Designing a minibinder for an ArnR1-like winged helix protein

A lone tyrosine lies among the hydrophobic and charged side chains of a mostly helical site on our target, the ArnR1-like winged helix-turn-helix domain-containing protein from Metallosphaera.

Target sequence, possibly one domain of the protein: MKSRRTSIEIVADILEVVSSGSGSKSSVMKNANLSEGLAGKYLDILRSKGLIDYVEGSYKLTEKGRQMLANFREIRKLELRLNELLNSTISQLS

Starting minibinder: MSKAEELLEAILAVAARRLREGASEEVEEEEERVFLSLLDYASEGEEDSFFLMLIMRVLMRAASQ

This is the structural model for those sequences.
């Protein structure tokens, strides 16, 4: 069964990789599991939106990028909590 | 018409399309367009952007089974 990441997941993965200090394009390709074309596309998009900067051969998070990554991390936590509550609730109703 | 309402409608529409049609290049392109619009909205510091991103993440994952 094939499972492809949404654009939300791709961006979150890129921001995580860049935050860890592995911000070269090749490191993003490897660590976020992206083709060259897709990595280049999203890195250009994120830079144009002011979430990352290209500094001395690698990408780094801007202040907006750090805030966005913090938001994605909180969203992931809330998503997991919601899934736990939904599973518990559905189990009680069935 | 507020941008938040437009984004919510777009999020619901692409999630519903994903449920009905499954994954296709057209559905994936629509999801990307909606997300990038949402990302612009969130980058401007709009306070409801957090909930829109949560809604989109939850609905698109559910629609993907």
């Amino acid at each position: 069964m094939k499972s492809r990441r949404t654009s939300i997941e791709i961006v979150a993965d890129i921001l995580e990789v860049v935050s860890s200090g592995s911000g070269s394009k090749s490191s993003v390709m490897k660590n976020a599991n992206l083709s060259e074309g897709l990595a280049g596309k999203y890195l250009d998009i994120l830079r144009s939106k002011g979430l990352i900067d290209y500094v001395e051969g690698s990408y780094k998070l801007t202040e907006k990028g750090r805030q966005m990554l913090a938001n994605f991390r909180e969203i992931r936590k809330l998503e997991l909590r919601l899934n736990e509550l939904l599973n518990s609730t559905i189990s009680q109703l069935s | 018409m507020s941008k938040a309402e437009e984004l919510l409608e777009a999020i619901l529409a692409v999630a519903a399309r994903r449920l009905r049609e499954g994954a296709s290049e057209e559905v994936e392109e629509e999801e990307e367009r909606v997300f990038l619009s949402l990302l612009d909205y969130a980058s401007e510091g709009e306070e409801d952007s957090f909930f829109l991103m949560l809604i989109m993440r939850v609905l698109m994952r559910a629609a993907s089974q």

Every structure and outcome here is a prediction, with no measured affinity behind it. The binder meets the target through its second and third helices. Each round makes swaps in the best binder so far, called the template.

Round 1. Problem: What happens with E28→K and L39→F, both in helix 2? Solution: Predicted binding is much weaker. E28 forms a salt bridge with target R4, whereas lysine brings a like charge close. F39 keeps leucine's contacts and adds target V11 and L46, but binder F35 loses target F72. Repulsion and crowding may both contribute.

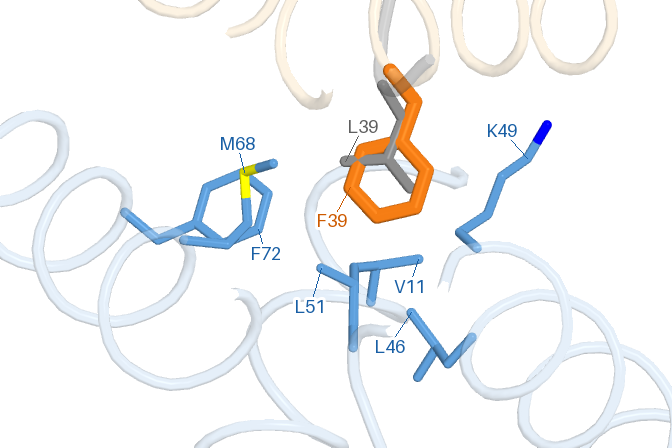
L39→F, old side chain gray and new orange, with target V11, L46, K49, L51 and M68 in blue. Here and below, any dashes link polar atoms that lie close in one sampled model; the text follows the consensus of the predictions, so the two can differ.

Round 2. Problem: How does the binder fare with E32→K, F35→W, L39→M and L54→V? Solution: It is a far poorer predicted binder, with no reliable placement on the target. E32 normally pairs with target K41 and hydrogen-bonds to target Y42. Lysine plausibly repels K41, though any of the three hydrophobic swaps could share the blame.

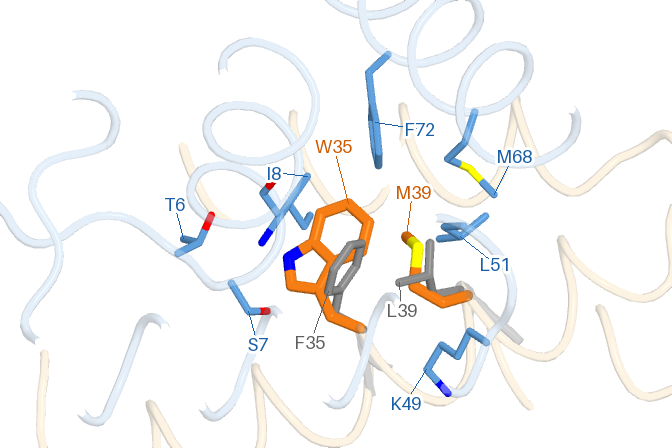
L39→M and F35→W with target S7, I8, K49, M68 and F72.

Round 3. Problem: What follows from E31→T in helix 2 and F50→M in helix 3? Solution: The modelled interface deteriorates. E31 touches target T6 and hydrogen-bonds to target S7, while the shorter threonine finds no lasting partner. M50 retains target N71, E74 and I75 but misses L78. The salt bridge to target R4 also goes.

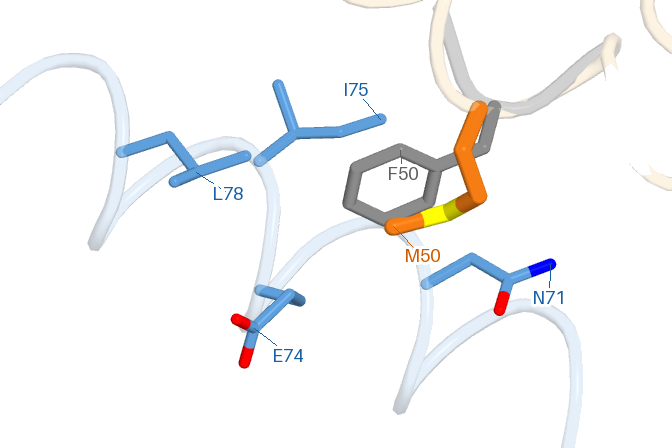
F50→M beside target N71, E74, I75 and L78.

Round 4. Problem: What do F35→W, L39→F, M53→G and R57→G do together? Solution: They are predicted to destabilize the complex severely, leaving its arrangement uncertain. The glycines remove side chains that cover target M68, F72 and I75 and form a salt bridge to target E79. Glycine also tends to loosen helices, which may compound the loss.

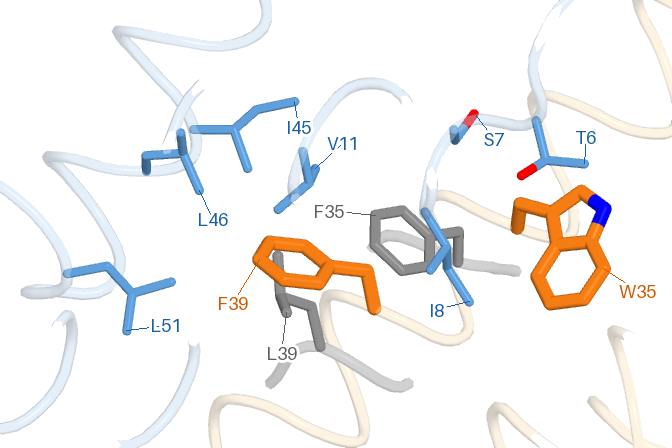
L39→F and F35→W among target I8, V11, I45, L46 and L51.

Round 5. Problem: Where do E28→H and F35→Y leave the design? Solution: Predicted binding is about the same, and the template stays. H28 touches target R4 without a salt bridge, but binder E25 supplies one, perhaps compensating. Y35 keeps target S7, I8 and V11 while losing F72, and binder E31 gains a hydrogen bond to the backbone of target I8.

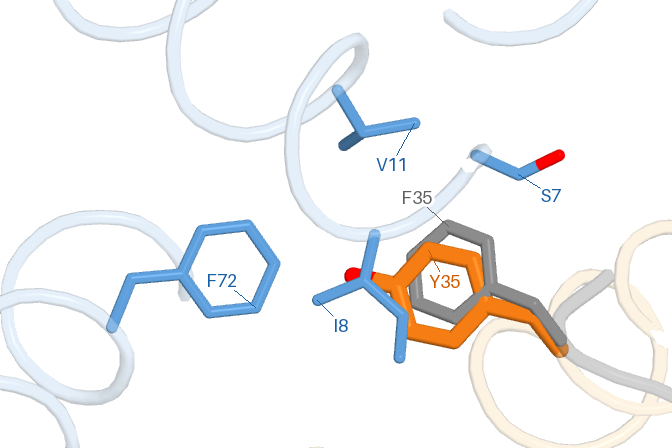
F35→Y with target S7, I8, V11 and F72.

Round 6. Problem: What comes of E31→A, L36→N, A42→V and R61→K? Solution: The modelled interface deteriorates sharply, and the new contacts cannot be trusted. Alanine cannot supply E31's hydrogen bond to target S7, and asparagine is polar where leucine meets target I45. The swaps facing target M68 and E79, at 42 and 61, may matter too.

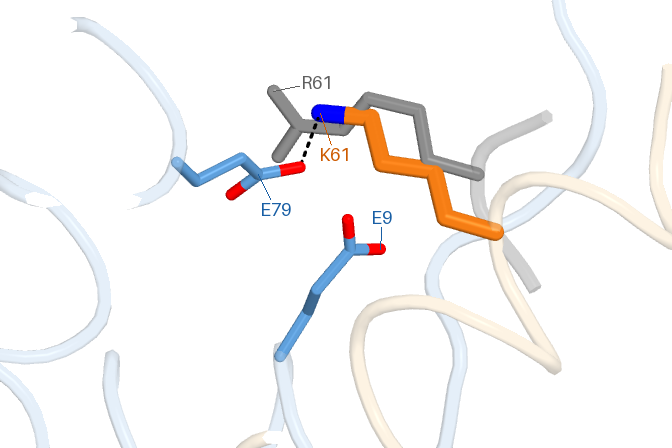
R61→K with target E9 and E79.

Round 7. Problem: What is the effect of L36→F and M53→L? Solution: The result is a better predicted binder and becomes the template. L36 touches only target I45, whereas the ring of F36 also reaches target Y42 and K49. L53 keeps target F72 but gives up M68 and I75. Broader packing at 36 may help, although neither swap is tested alone.

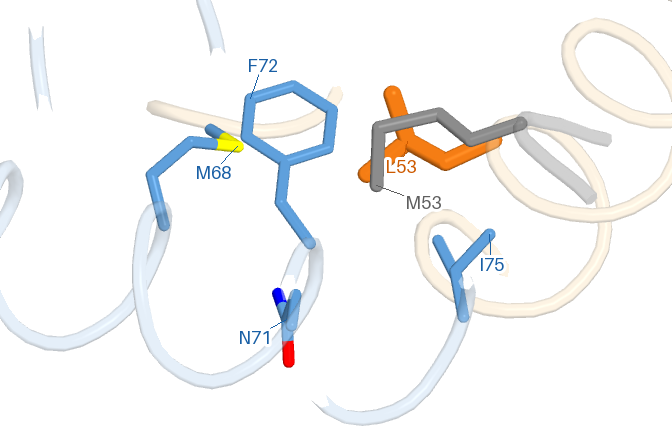
M53→L beside target M68, N71, F72 and I75.

Round 8. Problem: How do F35→Y and F36→Y affect the complex? Solution: Predicted binding is far weaker, with no dependable docking. Each swap adds a hydroxyl to a packed ring, one against target I8, V11 and F72, the other against target Y42 and I45. Since Y35 is tolerated in round 5, suspicion falls on Y36 or the combination.

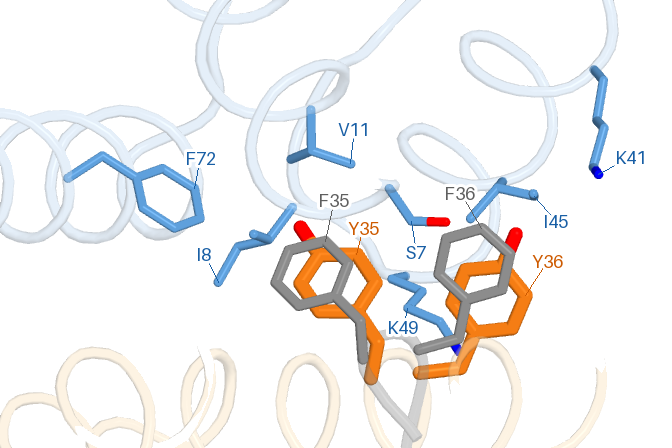
F35→Y and F36→Y with target I8, V11, K41, I45, K49 and F72.

Round 9. Problem: What about L39→V with R57→P? Solution: This pair is predicted to destabilize the complex greatly. The smaller V39 keeps target K49 but loses V11 and M68. P57 touches only target I8, giving up arginine's packing on target I75 and salt bridge to E79. Proline probably disturbs helix 3 as well.

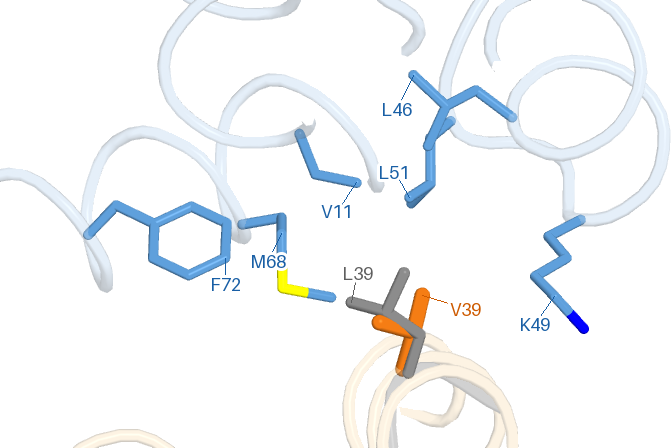
L39→V among target V11, K49, L51 and M68.

Round 10. Problem: How does the template respond to E32→F and F50→L? Solution: Its modelled interface deteriorates. F32 lies against target K41, Y42 and I45, but cannot make glutamate's salt bridge or hydrogen bond. L50, like methionine earlier, falls short of target L78. The added packing apparently does not cover these losses.

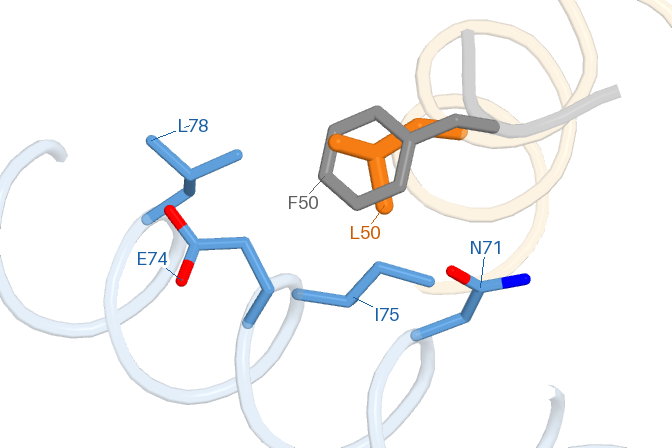
F50→L beside target N71, E74, I75 and L78.

Round 11. Problem: What results from E28→K and F36→L? Solution: Predicted binding is weaker. Lysine again forfeits the salt bridge to target R4, now only grazing it. L36 touches target I45 and K49, with a backbone hydrogen bond to the latter, but loses target Y42. Binder E31 also loses its hydrogen bonds to target S7.

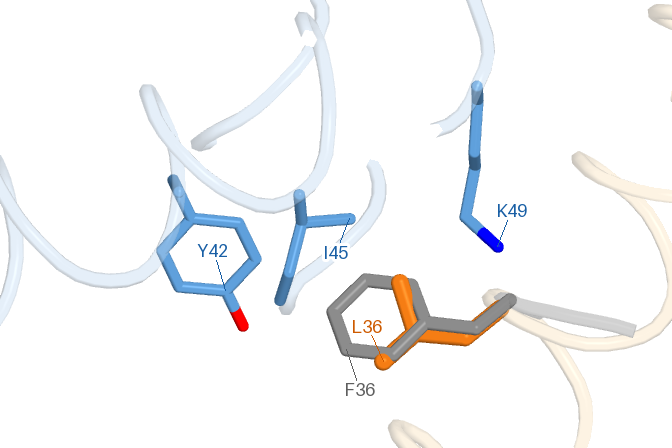
F36→L with target Y42, I45 and K49.

Round 12. Problem: How do two amides, E32→Q and F50→N, perform? Solution: They make a much poorer predicted binder. Q32 trades the salt bridge to target K41 for a hydrogen bond and loses target Y42. N50 hydrogen-bonds to target N71 but leaves E74 and L78. The new bonds seem a poor exchange for a charge and a broad ring.

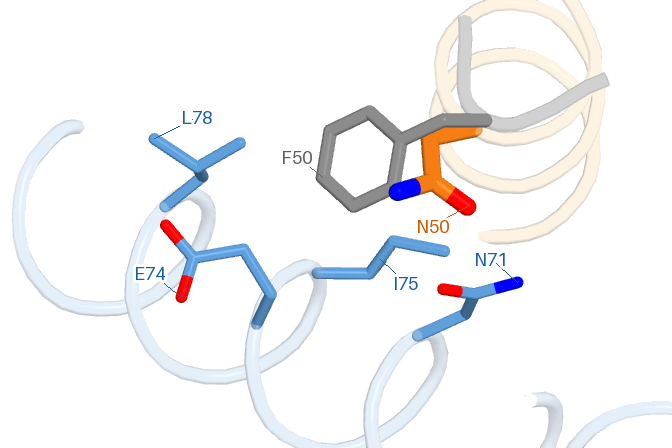
F50→N beside target N71, E74, I75 and L78.

Round 13. Problem: What happens when E31→K, L39→F, F50→L and L53→V are combined? Solution: Predicted binding is far weaker, and the binder's position is unresolved. The swaps replace a hydrogen-bond partner of target S7 and reshape side chains facing target M68, L78 and F72. Their separate effects cannot be untangled.

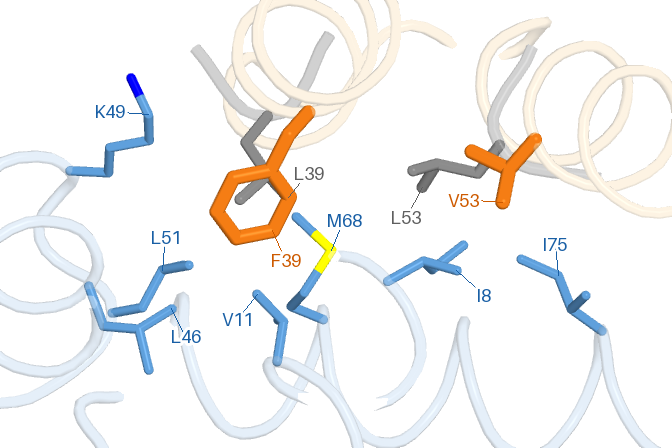
L39→F and L53→V among target I8, V11, K49, M68 and I75.

Round 14. Problem: Where do E31→R, F35→L, L54→I and M60→I lead? Solution: The modelled interface deteriorates badly, with no convincing bound arrangement. Arginine cannot accept hydrogen bonds from target S7 as E31 does, and two branched isoleucines may suit helix 3 less well. Neither idea can be checked from contacts.

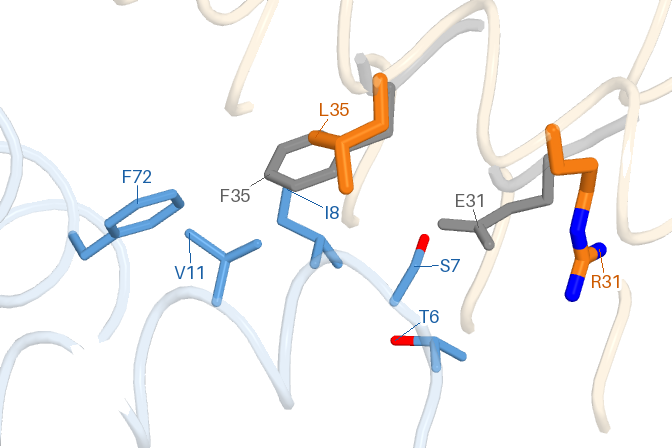
F35→L and E31→R with target T6, S7, I8, V11 and F72.

Round 15. Problem: What do S24→E, in a loop, and F35→L bring? Solution: The modelled interface improves, and both swaps enter the template. Neither residue at 24 holds a target contact. L35 keeps target S7 and I8 but loses V11 and F72, while binder E31 and M60 gain packing on target S7 and T6, respectively. The contacts do not clearly explain the gain.

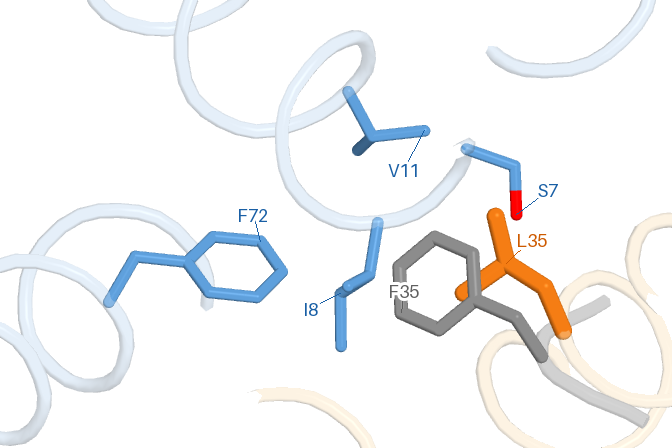
F35→L with target S7, I8, V11 and F72.

Round 16. Problem: What is the outcome of E31→Q and R57→V? Solution: The variant is a far poorer predicted binder. Q31 keeps one hydrogen bond to target S7 but loses the one to its backbone. V57 still touches target I8 and I75, yet the salt bridges to target E9 and E79 vanish. Losing these polar links is the likely cost.

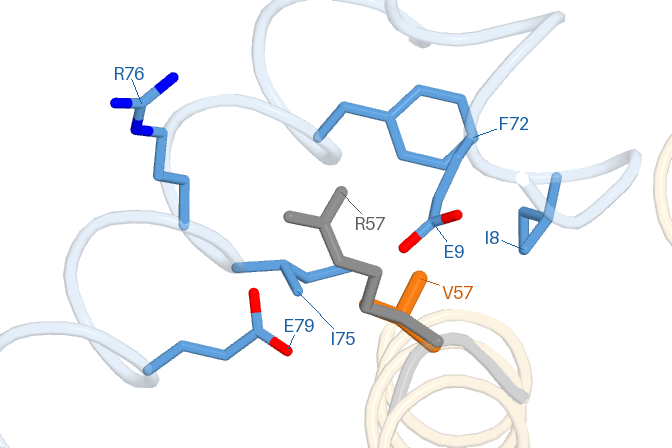
R57→V among target I8, E9, I75, R76 and E79.

Round 17. Problem: How does the design fare with E21→R, F36→T, L54→F and M56→F? Solution: Predicted binding is stronger, and all four swaps join the template. Where L54 touches only target I75, F54 also reaches L78 and E79. F56 keeps target I8, T36 keeps target I45 and K49, and binder L35 takes over the contact with target Y42. Position 21 stays off the interface. The ring at 54 may contribute, but its effect is not isolated.

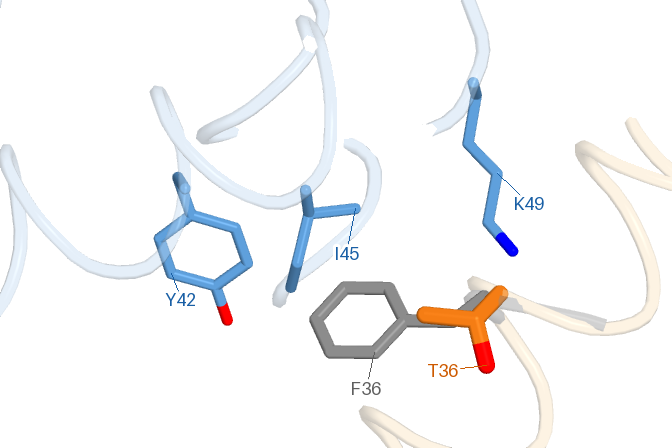
F36→T with target Y42, I45 and K49.

Round 18. Problem: What follows from T36→D and M60→Y? Solution: The swaps are predicted to destabilize the complex greatly. D36 gains a salt bridge with target K49 but loses threonine's packing on target I45 and K49. Y60 hardly reaches target T6, where methionine rests. The new charge pair apparently cannot repay the lost packing.

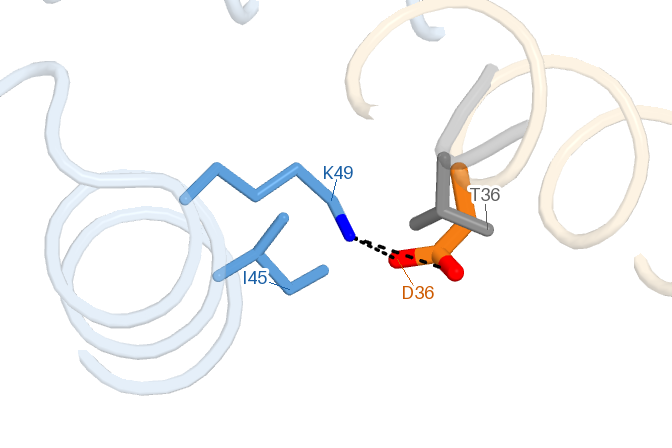
T36→D with target I45 and K49.

Round 19. Problem: What comes of R21→E, L35→F, L53→F and F54→L? Solution: The modelled interface deteriorates, so the template stands. F35 regains target V11 and F72 but drops Y42, F53 exchanges target I75 for M68, and L54 loses target E79. Position 21 still has no partner. Binder L39 also loses target M68, suggesting that the new rings displace neighbouring packing.

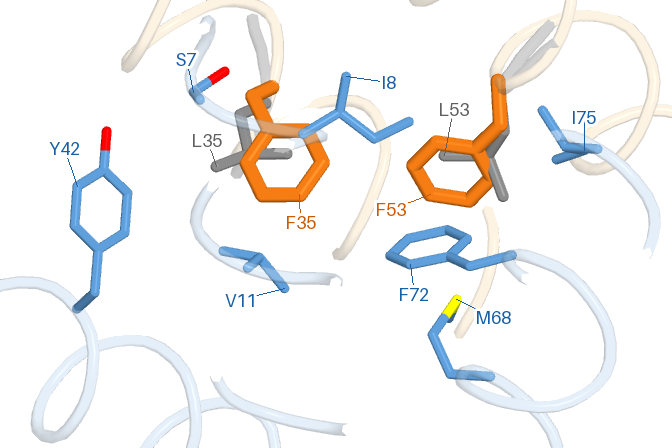
L35→F and L53→F among target I8, V11, Y42, M68, F72 and I75.

The best design comes from round 17 and is a far better predicted binder than the start. It carries E21→R, S24→E, F35→L, L36→T, M53→L, L54→F and M56→F.

Final sequence: MSKAEELLEAILAVAARRLRRGAEEEVEEEEERVLTSLLDYASEGEEDSFFLLFIFRVLMRAASQ

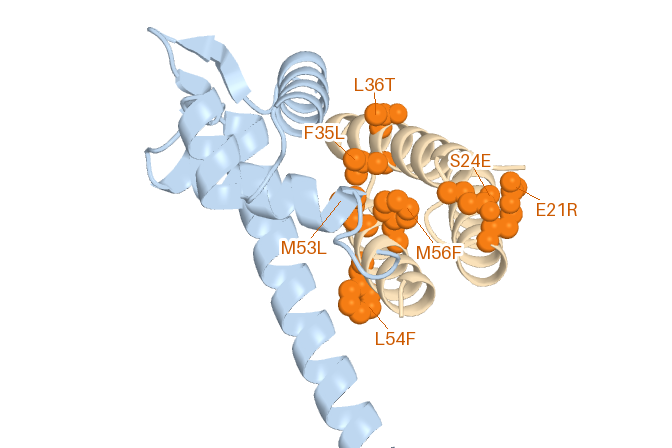
The final complex, with the target pale blue, the binder pale orange and side chains that differ from the start as orange spheres.

What does this target want from a binder? Along helix 2, the predictions favor acidic side chains: E28 for target R4, E31 for target S7, and E32 for target K41 and Y42. Binder D40 pairs with target K49, though it is never varied. Leucines suit 35 and 39, and both threonine and phenylalanine at 36 can pack against target I45 and K49.

Along helix 3, the predictions favor phenylalanines at 50 and 54 over target I75 and L78, with L53 and F56 against target I8 and R57 paired with target E79. They disfavor positive charges at 28, 31 and 32, aspartate at 36, smaller side chains at 50, and the loss of L39 or R57. Because every round combines swaps, each preference remains an inference.